Client: The target is a DUF2249 domain-containing protein from Vibrio tapetis: MDLQQVTSLDVSELEPPQPMQLITAALQKLAIGEVVSVKHRRIPFPLFDMLAGRFDYFCDEITSSHYQIYFWQLKDSKAKALAEHLSLNSRSKDQRDLEKLDLEKLALKKLGNHKSSSEHDK

The starting design is a 94-residue minibinder: MKSKVDVDEILEEFNERFVSVFKDILDKNPNESEETIKKIFRERIEENAKKLTELVEDEEEREKVKEELEDYMKEFEELLIFFVNLALKEKKNQ

Computed backbone of the complex, before any changes:
């Protein structure tokens, strides 16, 4: 039997009440050591207010219309560590992507003086 | 509405009222059926939504607020069901 430690949901294009239906169904099945990972187009108020004291969670804002949310059981340090690892990997990729874009912009500005840089086609 | 801040404040008040009604229903009706709790919730939330949407003077913005509140009410109902089921499970474990 395959045991999944992470249940991943993308509800960003679903219409109400479907996002809440899928999230609460996943939370109802959430076991110790497991994480529910949700992509959402908005913060699911009032879910967070109502979950206080029942589940742990945190929410990463990727853009104003794109959020990554992680849920796990209270006092579940293993699941918490897994969720933090997932978040750090996602944030590190985003930071690297942003740094790459900045370097590309800088290179384009200097292209007129460094035309020889294209000579690295080896 | 003549100010986007006024609309945002109404939506924030709706969220606070929804959370307050939610917690009140769960606290006062721990033994009621899911169906009864849904009915109580719908009656209280629909009344609140109507009162608050009527405060929006601009008709176009009022309809937008009304539609957003209807979406919230659908999601709140699902959240209510979830917590009702959690409460029933906790009772059986006592």
């Amino acid at each position: 039997m395959d045991l999944q430690q992470v249940t991943s949901l993308d509800v960003s294009e679903l219409e109400p009440p479907q996002p809440m239906q899928l999230i609460t169904a996943a939370l109802q099945k959430l076991a110790i050591g497991e994480v529910v990972s949700v992509k959402h187009r908005r913060i699911p108020f009032p879910l967070f207010d109502m979950l206080a004291g029942r589940f742990d969670y945190f929410c990463d804002e990727i853009t104003s219309s794109h959020y990554q949310i992680y849920f796990w059981q209270l006092k579940d340090s293993k699941a918490k560590a897994l969720a933090e690892h997932l978040s750090l990997n996602s944030r590190s990729k985003d930071q690297r992507d942003l740094e790459k874009l900045d370097l590309e912009k800088l290179a384009l500005k200097k292209l007129g003086n460094h035309k020889s840089s294209s000579e690295h086609d080896k | 509405m003549k100010s986007k801040v006024d609309v945002d404040e109404i939506l924030e008040e709706f969220n606070e009222r929804f959370v307050s009604v939610f917690k009140d229903i769960l606290d006062k009706n721990p033994n009621e059926s899911e169906e009864t709790i849904k009915k109580i919730f719908r009656e209280r939330i629909e009344e609140n939504a109507k009162k608050l949407t009527e405060l929006v003077e601009d008709e176009e913005e009022r309809e937008k607020v009304k539609e957003e509140l209807e979406d919230y009410m659908k999601e709140f109902e699902e959240l209510l069901i979830f917590f009702v089921n959690l409460a029933l499970k906790e009772k059986k474990n006592q």

Where do they meet?

Consultant: On a largely nonpolar target surface. Pro16, Pro17, Pro19 and Met20 form one side, Pro46, Leu47 and Met50 the middle, and Leu27, Arg54 and Phe55 the far end. The binder's third helix lies across it, while its first helix approaches Asp49 and Met50. Every structure and outcome here is computed, not measured.

Client: Does Lys23Asp/Glu75Arg leave binding unchanged?

Consultant: No, predicted binding falls sharply, and no reliable pose emerges. Binder Lys23 only grazed target Asp49, whereas Glu75 lay against Pro16, Pro17, Pro19 and Met20. Either charge reversal could be responsible.

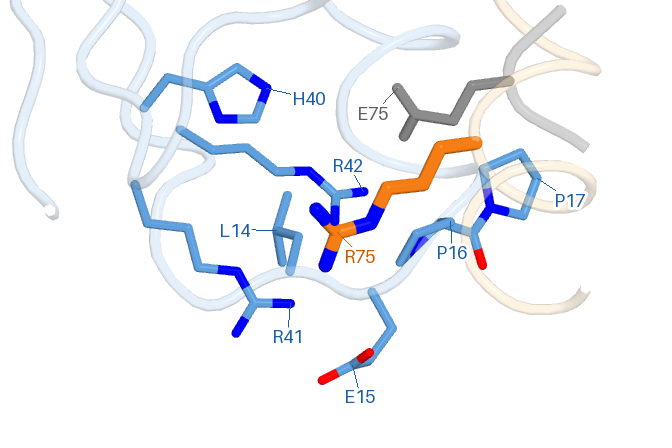
Glu75Arg overlaid on the earlier pose near target Pro16, Pro17, Arg41 and Arg42, with the old side chain gray, the new orange and target residues blue. Only one of the repeated predictions is pictured each time, with dashes for its possible hydrogen bonds; the description keeps to bonds found in a majority of the models.

Client: Would skipping Phe22Tyr/Tyr72Leu/Phe83Met mean missing a better binder?

Consultant: Yes, it is predicted to bind better and becomes the best design so far. Binder Tyr22 keeps target Met50, Leu72 gives up a faint touch on Phe45, and Met83 retains Met50 and Arg54 but loses Leu51. These contacts don't explain the gain.

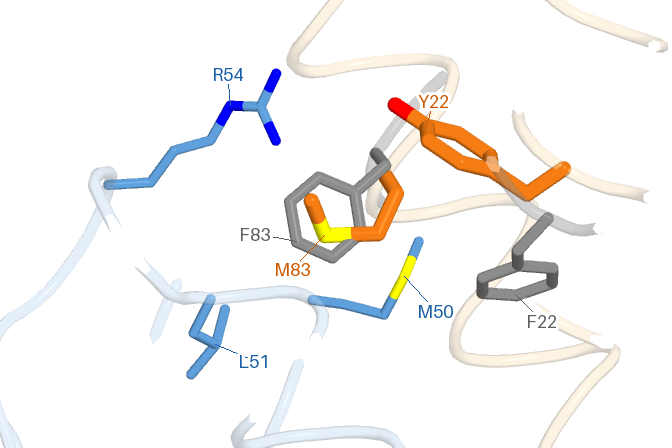
Phe83Met and Phe22Tyr beside target Met50, Leu51 and Arg54.

Client: Does Glu78Asp retain, exceed or fall short of that binding?

Consultant: It falls short in the predictions. The shorter acid still hydrogen-bonds to target Gln21 but leaves Pro17 and Met20, and binder Glu75 loses Pro19. The nonpolar contact probably matters.

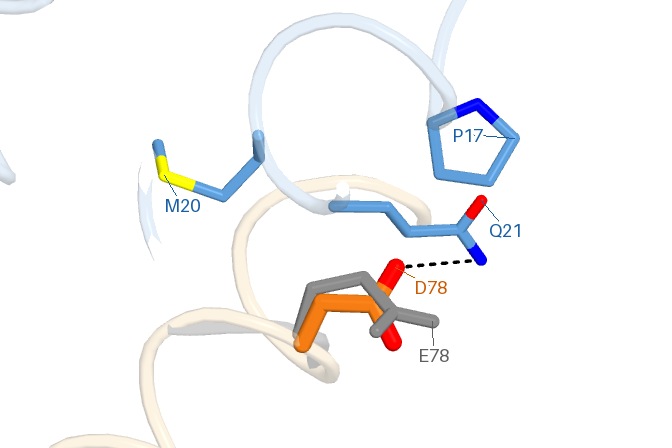
Glu78Asp with target Pro17, Met20 and Gln21.

Client: Should Tyr22Trp/Glu75Asp/Leu79Met be avoided?

Consultant: Yes, modelled binding drops steeply. Binder Trp22 and Met79 keep their predecessors' partners. Asp75, however, loses target Pro17, Pro19 and the hydrogen bond Glu75 makes to the Met20 backbone in the best design so far.

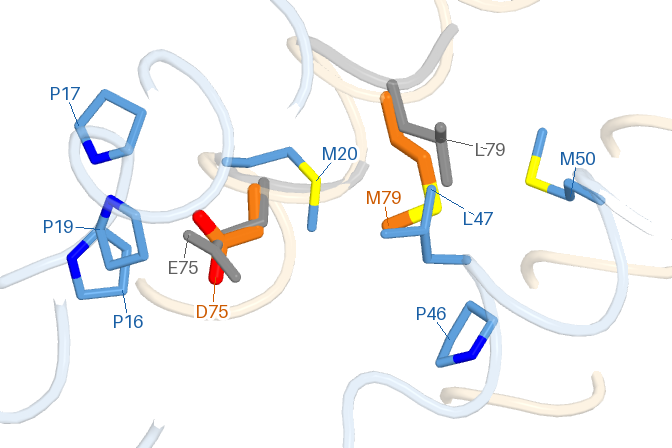
Glu75Asp and Leu79Met among target Pro17, Met20, Pro46 and Met50.

Client: Suppose Glu75Asp is introduced alone. What happens?

Consultant: Binding is expected to weaken, though less severely, so the other mutations apparently added harm. The same contacts disappear, and binder Asp71 leaves target Pro16. With charge preserved, the likely problem is reach: aspartate is one methylene shorter.

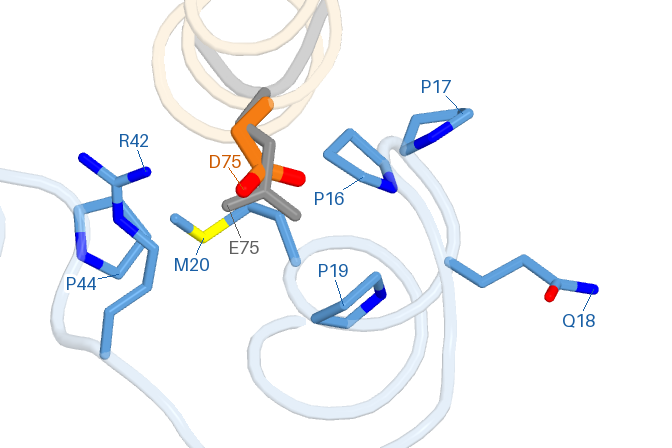
Glu75Asp near target Pro16, Pro17, Pro19 and Met20.

Client: Does Glu75Asn leave binding as it is?

Consultant: No, predicted binding goes down. Like aspartate, asparagine touches only target Pro16 and Met20 and misses the backbone hydrogen bond, again suggesting it is too short.

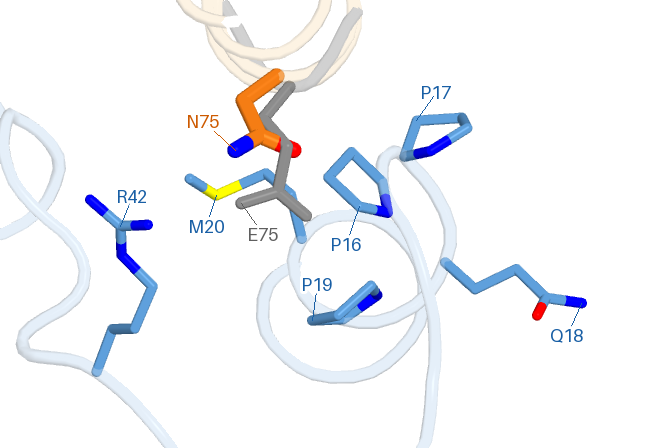
Glu75Asn beside target Pro16, Pro19 and Met20.

Client: Would dropping Leu79Glu/Phe82Val cost me a better binder?

Consultant: No, computed binding is far weaker. Binder Leu79 sat among target Met20, Pro46, Leu47 and Met50, while Phe82 covered Thr24, Leu27, Gln28 and Phe55. The binder shifts, bringing Val82 to Pro17, Met20 and Gln21. Glu79 forms a salt bridge with Arg42, and Glu75 with Arg41 and Arg42, but these seem poor compensation for the lost hydrophobic packing.

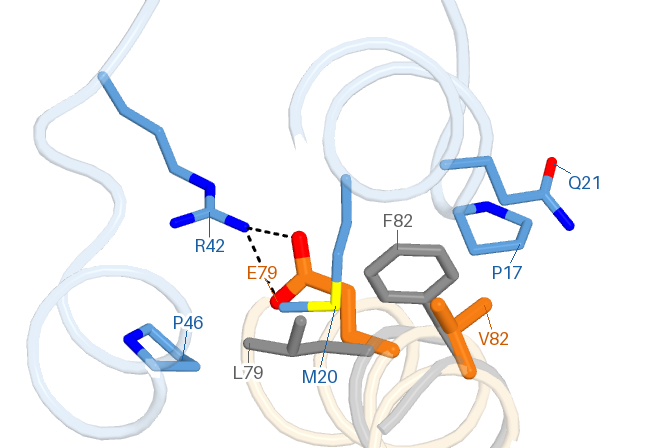
Leu79Glu and Phe82Val near target Met20, Gln21 and Arg42, with the old binder overlaid on the new pose.

Client: How does Phe18Tyr/Glu75Lys/Glu78Arg compare with the best design so far?

Consultant: It falls far short in prediction, with no dependable pose. Binder Phe18 rested on target Pro46 and Met50, and both glutamates hydrogen-bonded around Met20 and Gln21. Positive charge near target Arg42 may be unwelcome, but the mutations can't be separated.

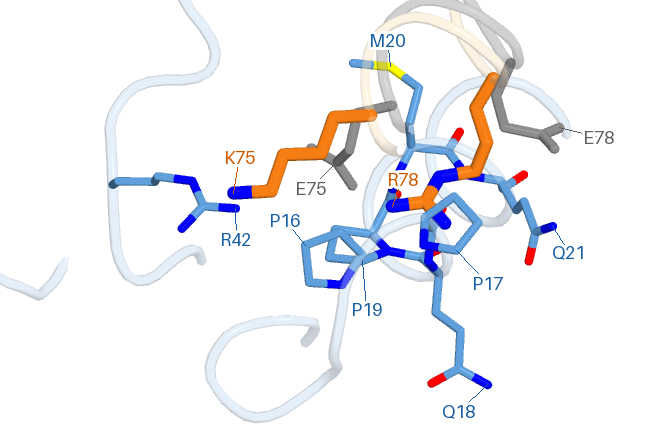
Glu75Lys and Glu78Arg overlaid on the earlier pose near target Met20, Gln21 and Arg42.

Client: Should I avoid Glu75Pro/Phe82Gln/Leu86Phe?

Consultant: Yes, predicted binding drops greatly and the pose moves. Binder Pro75 loses its hold on target Met20, touching Pro17 and hydrogen-bonding to Gln21 instead. Gln82 trades broad packing for a backbone hydrogen bond with Gln28, while Phe86 settles on Gln28 and Phe55. Proline may also distort the helix.

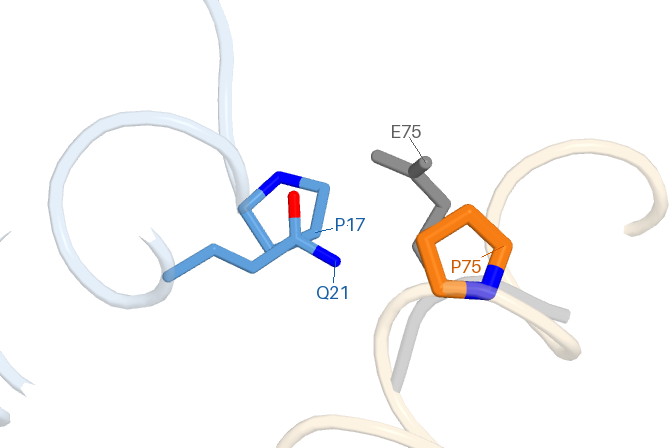
Glu75Pro with target Pro17 and Gln21, the old binder overlaid on the new pose.

Client: What would Val19Lys do?

Consultant: It is predicted to improve binding, and this variant is now the best design so far. On the binder's first helix, lysine keeps valine's contact with target Met50 and adds a salt bridge to Asp49. Its hydrocarbon stem and charged tip plausibly suit these neighbors.

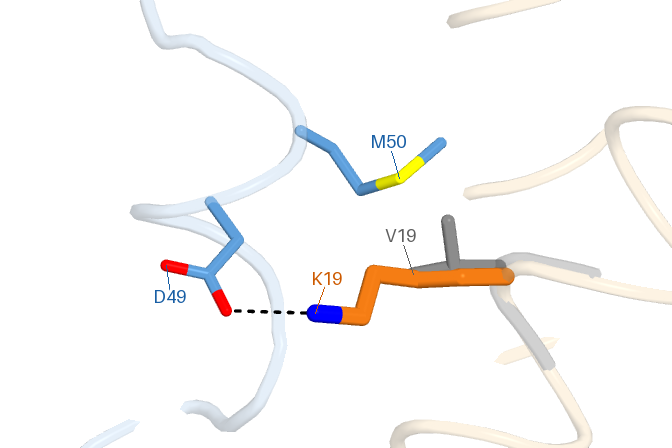
Val19Lys with target Asp49 and Met50.

Client: Is binding unchanged by Glu75Asn/Leu79Ile?

Consultant: No, it goes down in the predictions. Binder Ile79 keeps target Met20, Pro46 and Leu47 and adds Met50, but Asn75 loses the prolines and the hydrogen bond, touching only Met20.

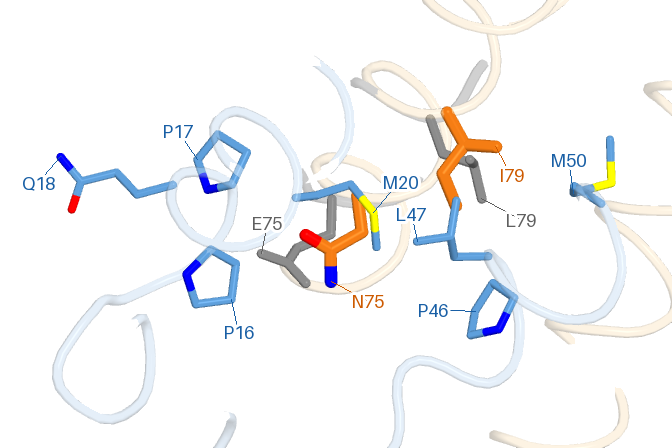
Leu79Ile and Glu75Asn among target Pro17, Met20, Pro46 and Met50.

Client: Would I miss a better binder by skipping Leu79Ile alone?

Consultant: No, it is expected to bind about the same, so Leu79 stays. Isoleucine fills the same nonpolar site, again adding target Met50. Binder Asn15 gains a hydrogen bond to Asp49, while Phe18 loses Pro46 and Glu78 loses Pro17. This implicates Asn75 in the previous decline.

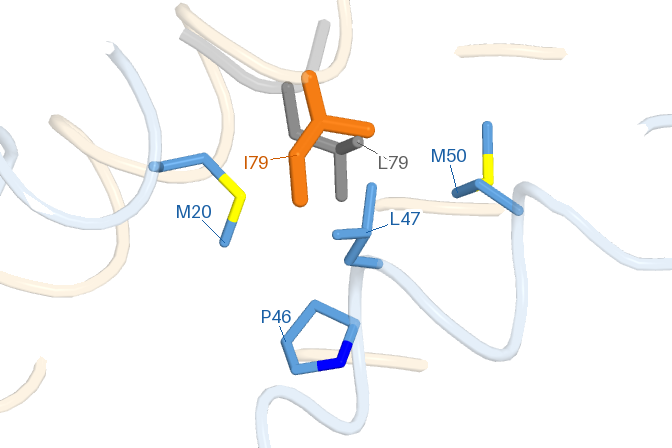
Leu79Ile against target Met20, Pro46, Leu47 and Met50.

Client: Does Glu75Leu/Phe76Trp match, beat or trail the best design so far?

Consultant: It trails far behind in prediction, without a credible pose. Leucine's side chain cannot hydrogen-bond to target Met20, and tryptophan may be too bulky where binder Phe76 met Pro46.

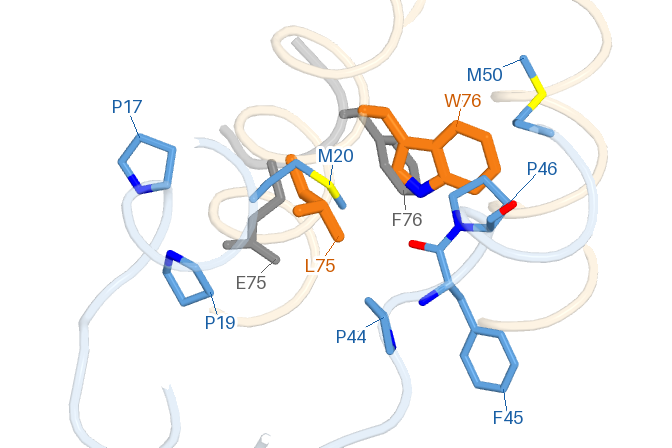
Glu75Leu and Phe76Trp overlaid on the earlier pose near target Met20, Phe45 and Pro46.

Client: Is Phe18Leu/Lys19Thr one to avoid?

Consultant: Yes, modelled binding drops. Binder Leu18 loses target Pro46 and Met50, and Thr19 merely brushes Pro46, giving up Met50 and the Asp49 salt bridge. Binder Phe76 picks up Met50, apparently not enough to compensate.

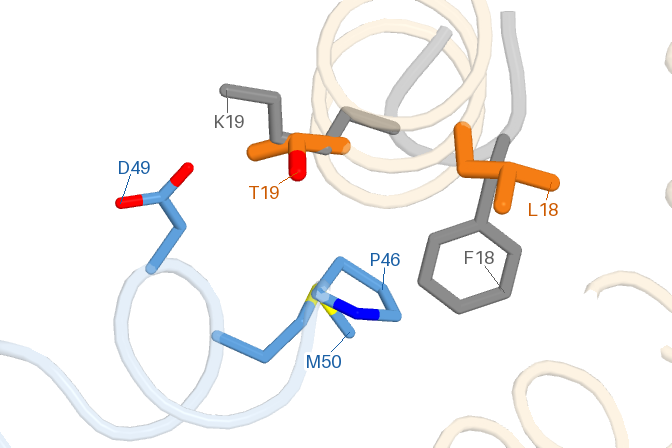
Lys19Thr and Phe18Leu near target Pro46, Asp49 and Met50.

Client: Suppose the binder carries Leu86Tyr. What then?

Consultant: Little change is predicted, so Leu86 remains. Tyrosine keeps target Arg54 and adds Phe55, but extra contact at this edge seems to count for little.

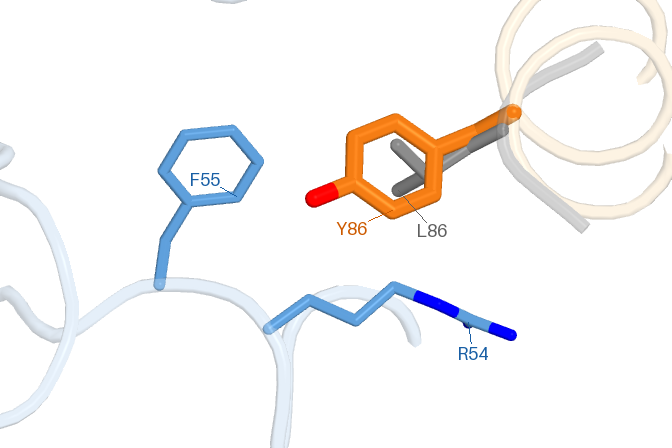
Leu86Tyr beside target Arg54 and Phe55.

Client: With Lys19 in place, does Glu75Asn alone leave binding unchanged?

Consultant: No, predicted binding goes down again. Asparagine keeps target Pro16 and Met20 but loses Pro17, Pro19 and the backbone hydrogen bond, just as before.

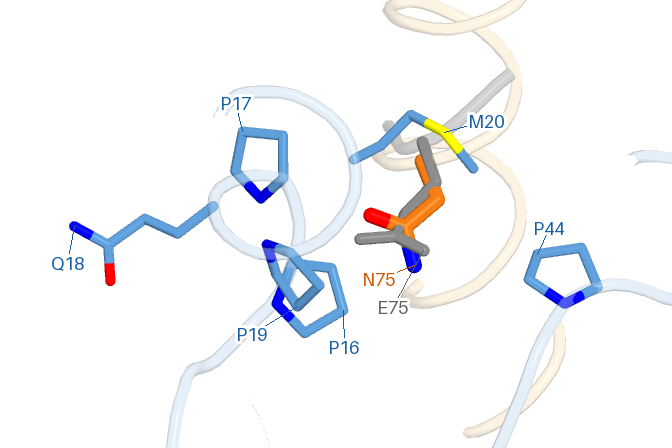
Glu75Asn near target Pro16, Pro17, Pro19 and Met20.

Client: Would leaving out Glu78Val/Lys92Ala mean missing a better binder?

Consultant: Yes, computed binding improves, making it the best design so far. Binder Val78 keeps target Pro17, Met20 and Gln21 without the hydrogen bond. Aspartate kept that bond, lost packing and fared worse, so nonpolar contact appears more valuable here. Position 92 makes no lasting target contact either way, though a contribution from Ala92 can't be excluded.

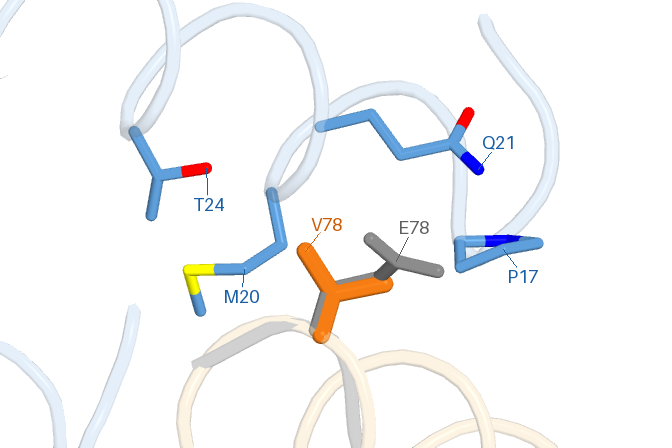
Glu78Val with target Pro17, Met20, Gln21 and Thr24.

Client: How does Phe76Tyr/Phe82Leu measure up against that?

Consultant: Its predicted binding falls far short, so neither mutation is kept. Binder Tyr76 still meets target Pro46, but Leu82 loses Leu27 and Phe55, keeping only Thr24 and Gln28, and Val78 loses Pro17. Leucine probably can't span that patch, although the tyrosine hydroxyl may also hurt.

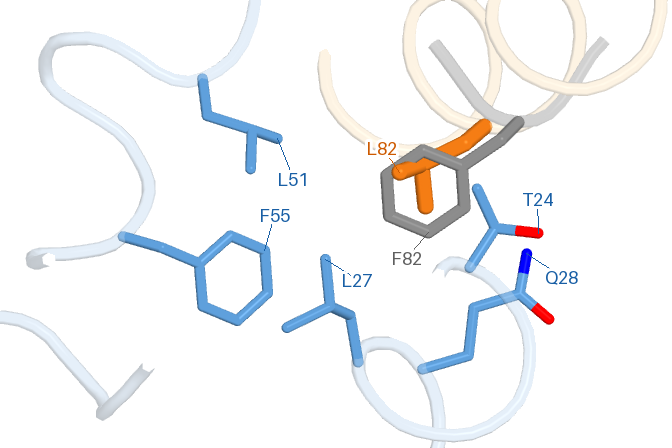
Phe82Leu among target Thr24, Leu27, Gln28 and Phe55.

Client: Which design is best overall?

Consultant: The one carrying Val19Lys/Phe22Tyr/Tyr72Leu/Glu78Val/Phe83Met/Lys92Ala. It has a confidently modelled interface and is predicted to bind far better than the start: MKSKVDVDEILEEFNERFKSVYKDILDKNPNESEETIKKIFRERIEENAKKLTELVEDEEEREKVKEELEDLMKEFEVLLIFMVNLALKEKANQ

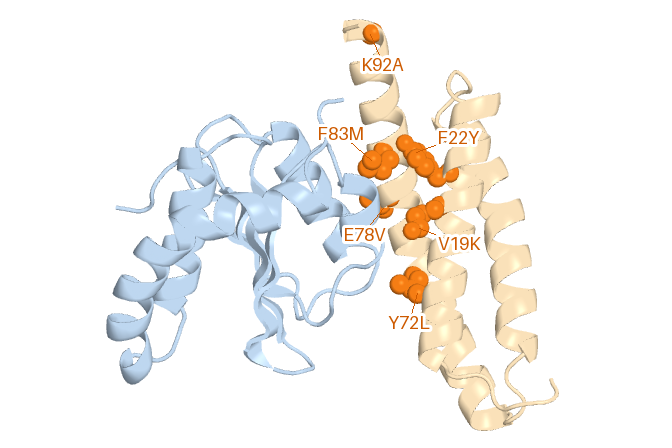
The final complex, with the target pale blue, the binder pale orange and side chains differing from the start as orange spheres.

Client: What does this target want from a binder?

Consultant: The predictions favor a hydrophobic third helix with a few well-placed polar groups. Binder position 75 wants glutamate, long enough to lie along the target's prolines and reach the Met20 backbone. Position 79 suits leucine or isoleucine, 78 apparently a small nonpolar residue, and 76 and 82 phenylalanine, though those two were only changed alongside others. Met83 and Leu86 line target Arg54, which pairs with binder Glu90, and 86 also tolerates tyrosine. On the first helix, Phe18, Lys19 and Tyr22 gather around target Met50, with the lysine reaching Asp49.

The predictions discourage shortening Glu75 or placing aspartate at 78. Variants with positive charge at 75, an acid at 79 or a smaller residue at 82 all fare much worse, though each carries other mutations too.